Researcher: The target is the gamma-butyrobetaine hydroxylase-like N-terminal domain-containing protein.

Target sequence: MASPIPVEINHRKEKGVVRVTWEDGHVGEYGCGYLRGYCPCALCQGHGAKIKFIEVPDAKLAEISAVGNYAIQFTWQDGHNTGIYTFDYLKSLCPCPECNRSKDR

Starting binder: HREIKRAMRRALAKGFRGQSRREMLRFMRIVRRNRRLLRRLAPPSVARAFFRAHRRAEMAVLIVDGDSDELPPGAGEPLDALERATRRIFAYL

The predicted pose of the binder on its target:
């Protein structure tokens, strides 16, 4: 199973979303609050086995940075920057109906 | 075959640093569309080096803020490397 490859990650400040275009042409739009709430870092998630949504009001993105060739890092305006979102993880979070059909949602 | 040869010829003639972001994304899409062909026509070592440089350049232009058509500030060296690798693999087309 090939890892998903993004070709563009666009922060749309006016919409409060991050738009990801994948190599296969698929496009996902992720709300900034949604991404912040699913931050995978230990500070957000603790030592639990499953990642949980944790609401952070008014999450505003400051910066997106590449991490190697496999992940990105978000820096939030409150200074939070400890989450490393692998491309696999980012794809698993895609909120579009097509991606969620196979997840029994 | 003609699509990727034309795309590489045009990009080499203009210079990779001279591309707009939209032009560079189009070039990268054409490369992805022709991945199998390039691996067939070029020696494995040349193809590997090309795709390594291509991936590095993709990561350098990956992140965009809004509608800017300018290449990101850190893309210069990755694009230089991709240009050199493109010139080399082009010899097999």
């Amino acid at each position: 199973m090939a890892s998903p490859i993004p070709v563009e990650i666009n922060h749309r400040k006016e919409k409060g979303v991050v738009r990801v275009t994948w190599e296969d042409g698929h496009v996902g739009e992720y709300g900034c609050g949604y991404l912040r709430g699913y931050c995978p870092c230990a500070l957000c998630q603790g030592h639990g086995a499953k990642i949980k949504f944790i609401e952070v009001p008014d999450a505003k993105l400051a910066e997106i940075s590449a991490v190697g060739n496999y992940a990105i890092q978000f820096t939030w305006q409150d200074g939070h920057n400890t989450g490393i979102y692998t491309f696999d993880y980012l794809k698993s979070l895609c909120p579009c109906p097509e991606c969620n059909r196979s997840k029994d949602r | 075959h003609r699509e990727i040869k034309r795309a590489m010829r045009r990009a080499l003639a203009k210079g990779f640093r001279g591309q707009s972001r939209r032009e560079m994304l189009r070039f990268m899409r054409i490369v992805r569309r022709n991945r199998r062909l390039l691996r067939r026509l070029a020696p494995p070592s040349v193809a590997r080096a090309f795709f390594r440089a291509h991936r590095r350049a993709e990561m350098a232009v990956l992140i965009v803020d809004g509608d800017s058509d300018e290449l990101p500030p850190g893309a210069g060296e990755p694009l230089d490397a991709l240009e050199r690798a493109t010139r080399r693999i082009f010899a097999y087309l």

Modeller: All the structures and binding outcomes here come from computation, and none has been measured.

Researcher: Is complex formation favoured or disfavoured by the binder mutation D65E?

Modeller: Favoured, by prediction, so this design becomes the baseline. On the binder's strand, D65 forms a salt bridge with target K13, whereas the longer glutamate only grazes target N10, H11 and K13. Binder G66 gains a backbone hydrogen bond to target R12, so the benefit may come from the adjoining loop settling differently.

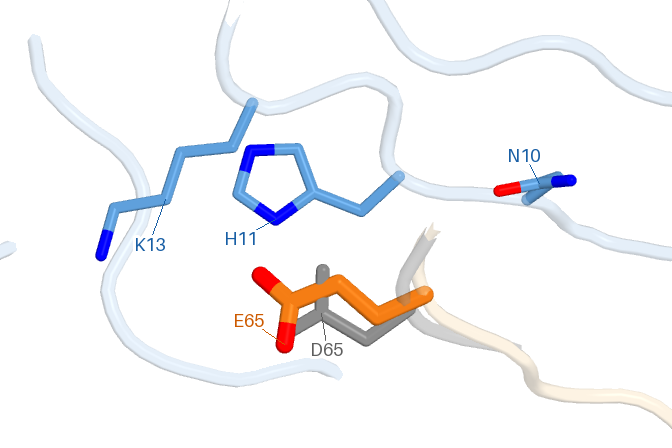
D65E beside target N10, H11 and K13, with the old side chain gray, the new one orange and target residues blue. These views use one predicted model apiece and draw its polar contacts as dashes; the description keeps to bonds found in a majority of the models.

Researcher: Does I63V with V64R make a stronger binder than the baseline, or a weaker one?

Modeller: Neither; predicted binding is about equal, and the baseline stays. On the strand, I63 rests against target I64, S65 and A66, while the shorter valine keeps only I64. Binder R64 retains valine's contacts and adds a salt bridge to target E8. The loss and gain may cancel.

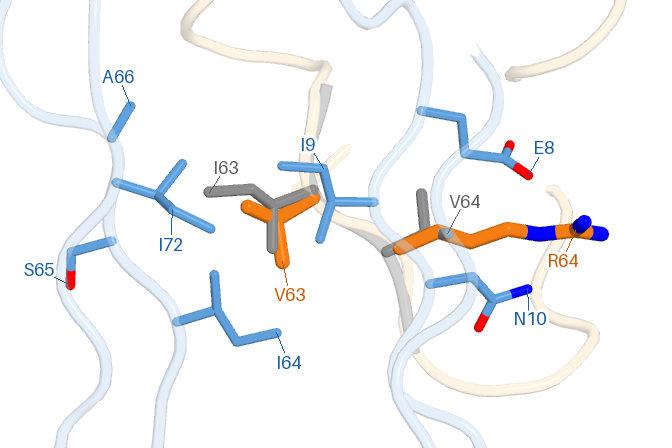
V64R and I63V with target E8, I9, N10, I64, S65 and A66.

Researcher: Is R55Y with I63F likely to make the binder stickier?

Modeller: No, it is predicted to be less sticky. In helix 3, Y55 keeps the hydrogen bond to the backbone of target N69, though binder M59 loses contact with that residue. F63 reaches further than isoleucine, adding target I9 and I72. The rings may disturb the fit despite touching more, but neither is tested alone here.

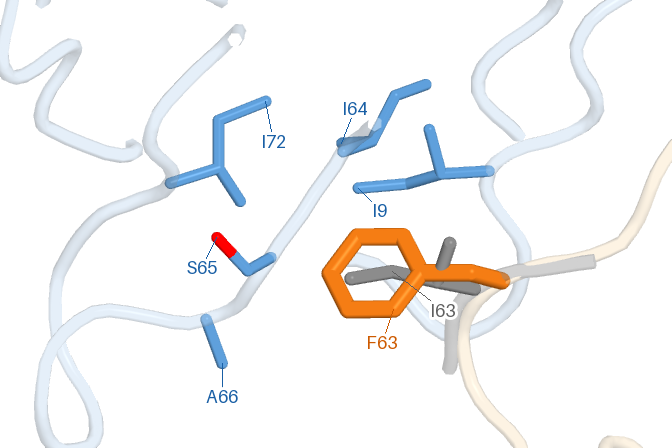
I63F among target I9, I64, S65, A66 and I72.

Researcher: True or false: M59F with I63V would cost some binding.

Modeller: True, predicted binding falls. F59, in helix 3, lies against target N69 and F87 as methionine does, but binder R55 loses its hydrogen bond to the N69 backbone. V63 again gives up target S65 and A66. Either loss could contribute.

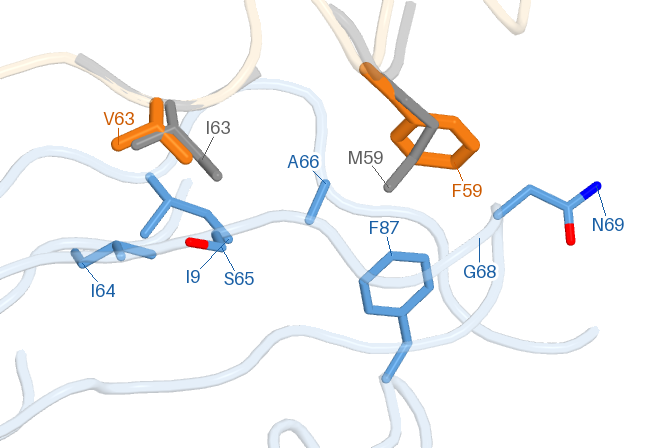
M59F and I63V with target I64, S65, A66, N69 and F87.

Researcher: Do R55T and G66Y together favour or disfavour the complex?

Modeller: They strongly disfavour it in the model. T55 touches target N69 without arginine's hydrogen bond. In the binder's loop, the G66 backbone bonds to target N10, R12 and H11, while Y66 merely brushes N10. Glycine may allow a backbone shape that tyrosine resists. A new salt bridge from binder E65 to target K13 does not compensate.

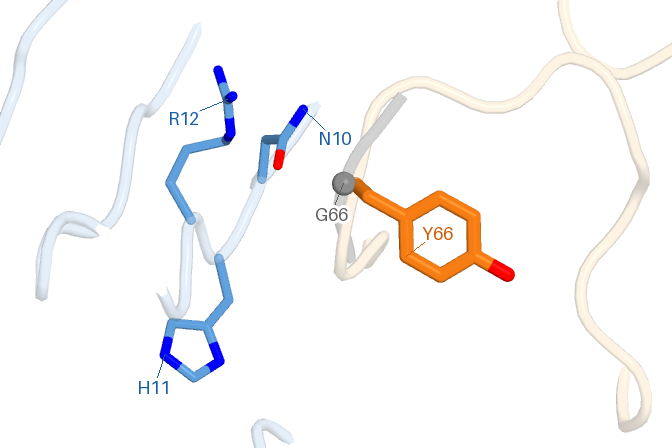
G66Y beside target N10, H11 and R12.

Researcher: Which better describes the I63D design, stronger or weaker than the baseline?

Modeller: Far weaker, as predicted. The model cannot place this binder reliably, so its new contacts are unknown. The strand's isoleucine sits against target I64, S65 and A66, and burying a charged aspartate on that largely nonpolar patch is probably costly.

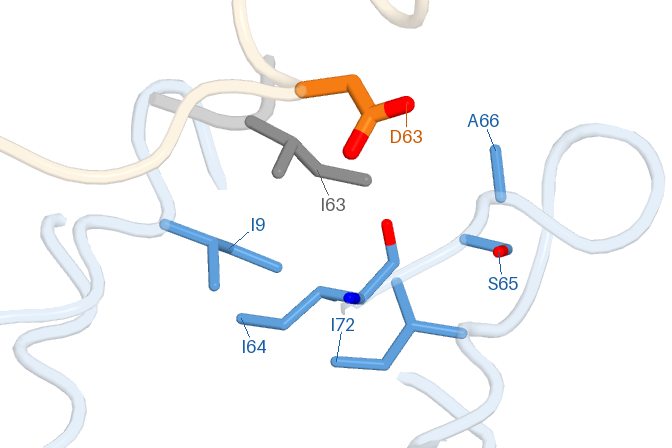
I63D laid onto the baseline's pose, near target I9, I64, S65, A66 and I72.

Researcher: Should V64G with Y92A make the binder stickier?

Modeller: Yes, it is expected to be stickier, and both mutations join the baseline. G64 gives up valine's contact with target E8 and N10 but keeps the strand's backbone hydrogen bonds to I9 and H11. Binder R21 trades its salt bridge with target E8 for a hydrogen bond to N10. Binder L25 now meets target E8 and binder E65 meets H11, while G66 loses its bonds to target N10 and R12. Removing valine may let its neighbours settle closer. Position 92, in helix 4, has no lasting target contact either way, but its share cannot be separated.

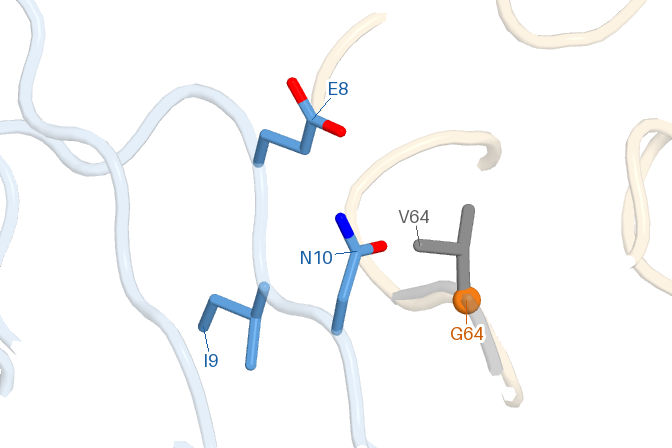
V64G opposite target E8, I9 and N10.

Researcher: True or false: R55S with L62F would sacrifice some binding.

Modeller: True, the model predicts a loss. S55 gives up arginine's contact with target I5 and its bond to the N69 backbone. F62, at the end of helix 3, keeps leucine's backbone bond to target I9 but exchanges contact with E8 for F87. Binder R21 regains its bridge to target E8. Either mutation could be responsible for the drop.

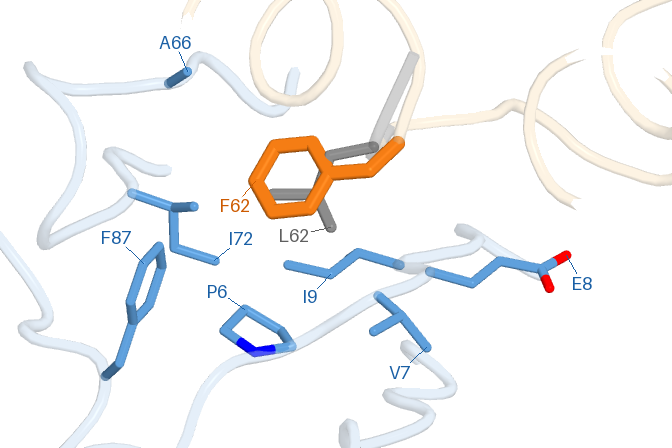
L62F among target P6, V7, E8, I9 and F87.

Researcher: Is complex formation favoured or disfavoured by R32K with G64M?

Modeller: Heavily disfavoured, in the prediction. In helix 2, R32 lies against target V7 and E23, which lysine scarcely reaches, and binder R35 loses its salt bridge to E23. M64 fills the space by target E8 and N10. Although binder R21 regains E8 and G66 regains N10, the hydrogen bonds from R21 to target N10 and from E65 to target H11 disappear. Both sites may contribute.

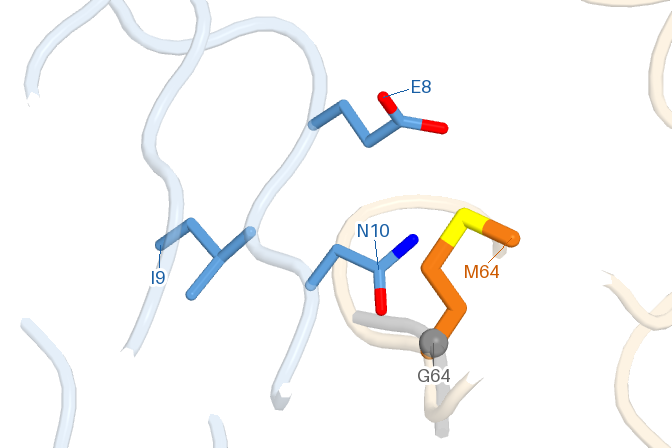
G64M opposite target E8, I9 and N10.

Researcher: Is the design with R55D and L62I a stronger binder or a weaker one?

Modeller: A weaker one, by prediction. D55 loses target I5 and the bond to the N69 backbone. I62 keeps its backbone bond to target I9, but where leucine covers P6 through I9, it rests only on V7. Binder R32 also shifts from target V7 to I5. Isoleucine's earlier branching may suit this surface poorly, though the pair leaves that uncertain.

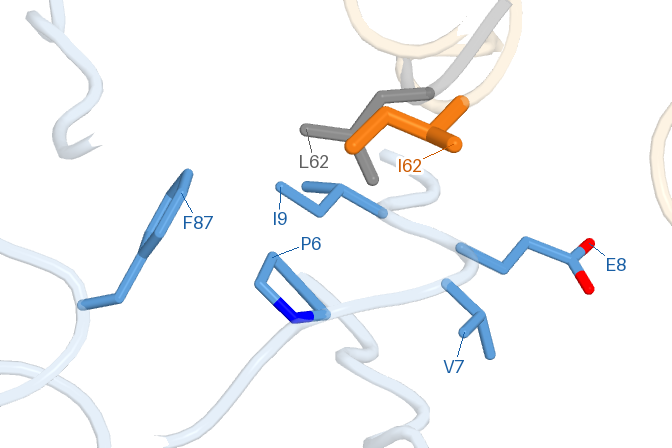
L62I with target P6, V7, E8, I9 and F87.

Researcher: Are L25V and E65T likely to make the binder stickier?

Modeller: No, it is modelled as much less sticky. In helix 2, L25 leans on target E8, while valine only skims V7. T65 loses glutamate's hydrogen bond and close contact with target H11, and binder R21 loses its bond to target N10. Both replacements may be too short.

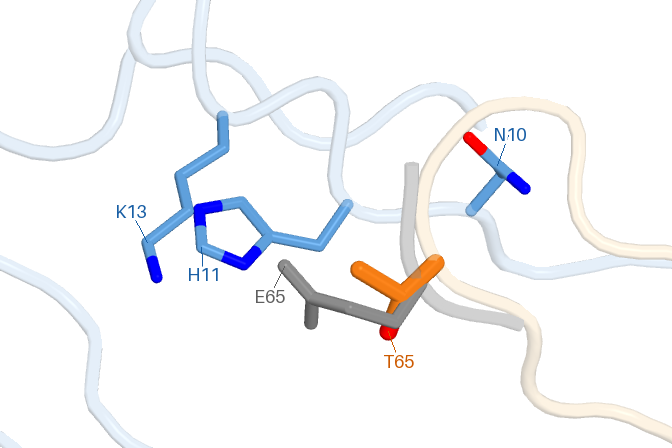
E65T beside target N10, H11 and K13.

Researcher: True or false: A11M would cost the binder some of its binding.

Modeller: False; predicted binding is retained at about the same level, and the baseline stays. Neither side chain at this helix 1 position makes lasting contact with the target. Binder R21 picks up its salt bridge to target E8, with no evident benefit.

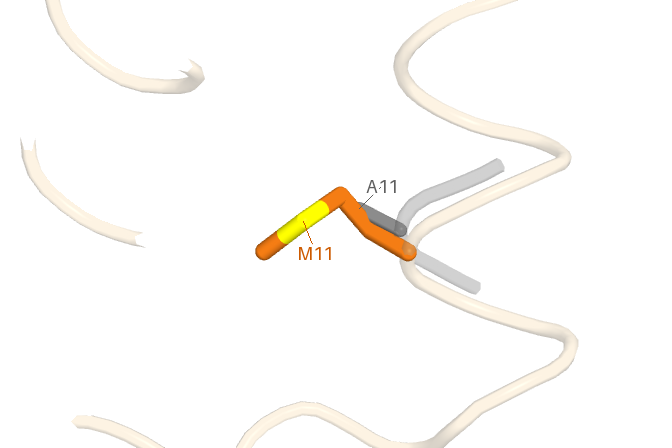
A11M, with no target residue near enough to draw.

Researcher: Do H1P and M28A favour or disfavour complex formation?

Modeller: They favour it in the model, and both enter the baseline. Neither the binder's first residue nor position 28 in helix 2 holds a target contact, before or after. Binder R21 gains the salt bridge to target E8, while binder R35 loses its bridge to E23. These contacts do not clearly explain the improvement.

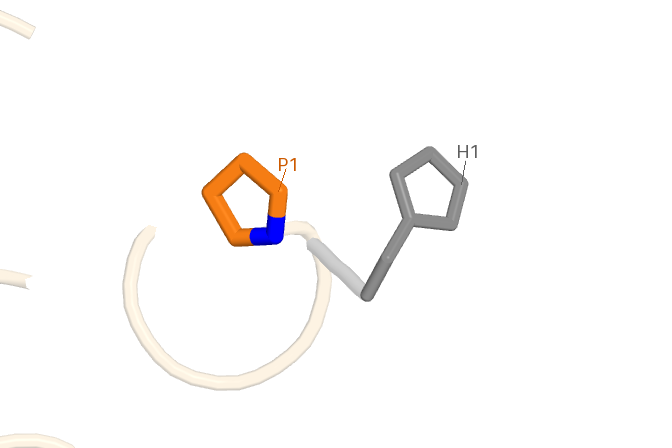
H1P, with the old binder laid onto the new pose and no target residue near enough to draw.

Researcher: With R21L and E65K, is the binder stronger or weaker?

Modeller: It is predicted to be much weaker, with no dependable bound arrangement to inspect. In the baseline, R21 pairs with target E8 and bonds to N10, and E65 bonds to target H11. Leucine cannot supply those polar interactions, and lysine puts positive charge near target R12 and K13. Either could plausibly hurt.

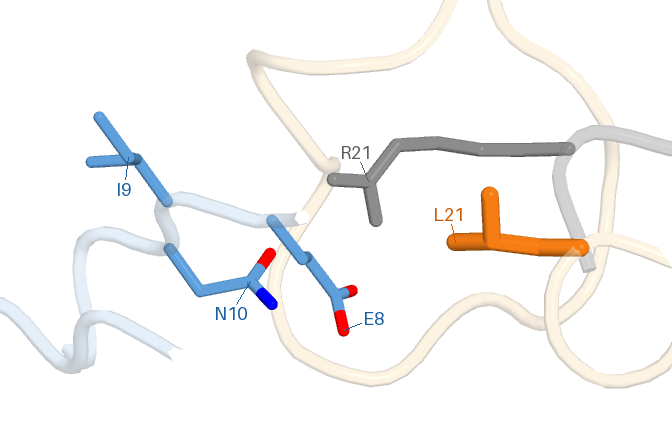
R21L with target E8, I9 and N10.

Researcher: Is R55F alone likely to make the binder stickier?

Modeller: No, it is expected to be far less sticky. Phenylalanine still lies against target N69 but cannot hydrogen-bond to its backbone, and added contact between binder I63 and target I9 does not make up for the change. This single mutation suggests that arginine's bond, charge or both matter here.

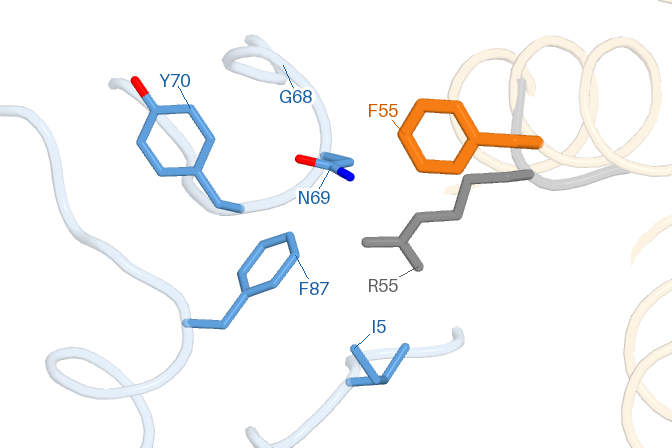
R55F near target I5, G68, N69, Y70 and F87.

Researcher: True or false: R22H with L25Y would cost some binding.

Modeller: True, and the predicted loss is large. Both sit in helix 2, where position 22 has no lasting target contact either way. Y25 rests on target V7 instead of E8, and binder R32 loses V7. The hydrogen bonds from binder R21 to target N10 and from binder E65 to H11 also go, so the larger ring may be displacing its neighbours.

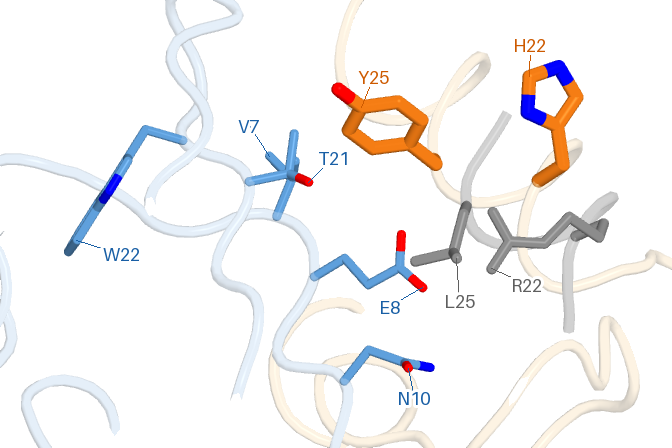
L25Y and R22H with target V7, E8, N10, T21 and W22.

Researcher: Which design is best overall?

Modeller: The one carrying H1P, M28A, V64G, D65E and Y92A. It is predicted to bind far better than the start, and its interface is modelled with confidence.

Final binder: PREIKRAMRRALAKGFRGQSRREMLRFARIVRRNRRLLRRLAPPSVARAFFRAHRRAEMAVLIGEGDSDELPPGAGEPLDALERATRRIFAAL

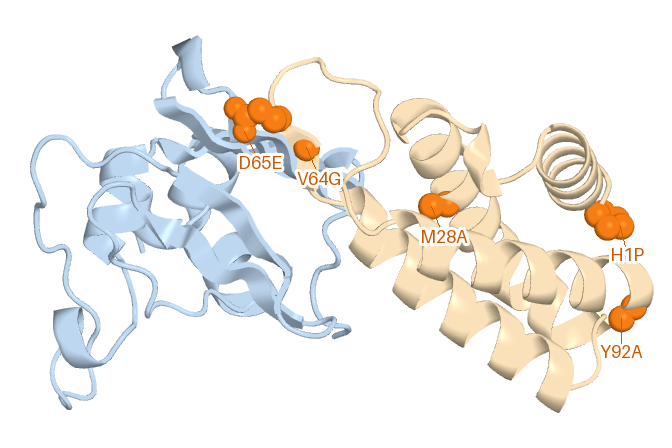
The final complex, with the target pale blue, the binder pale orange and side chains that differ from the start as orange spheres.

Researcher: What does this target want from a binder?

Modeller: The predictions favour a binder whose backbone pairs with target I9 and H11 through positions 62, 64 and 66. Glycine is preferred at 64 and 66, though that evidence comes from paired mutations. Nonpolar side chains support the pairing: L62 on target P6 through I9, I63 on target I64 through A66, and M59 on target N69 and F87. Binder L25 adds contact with target E8.

Around that core, they favour charged side chains with specific partners: R21 for target E8 and N10, R32 for target E23, R55 for the backbone of target N69, E65 for target H11, and D67 for target R12.

They argue most directly against aspartate at binder position 63 and phenylalanine at 55, and every design replacing R55 fares worse. Paired mutations also caution against aromatic rings at 25, 59, 62, 63 and 66, and against shortening L25 or E65. An extra contact or salt bridge does not guarantee better predicted binding, so check what each mutation does to the hydrogen bonds around it.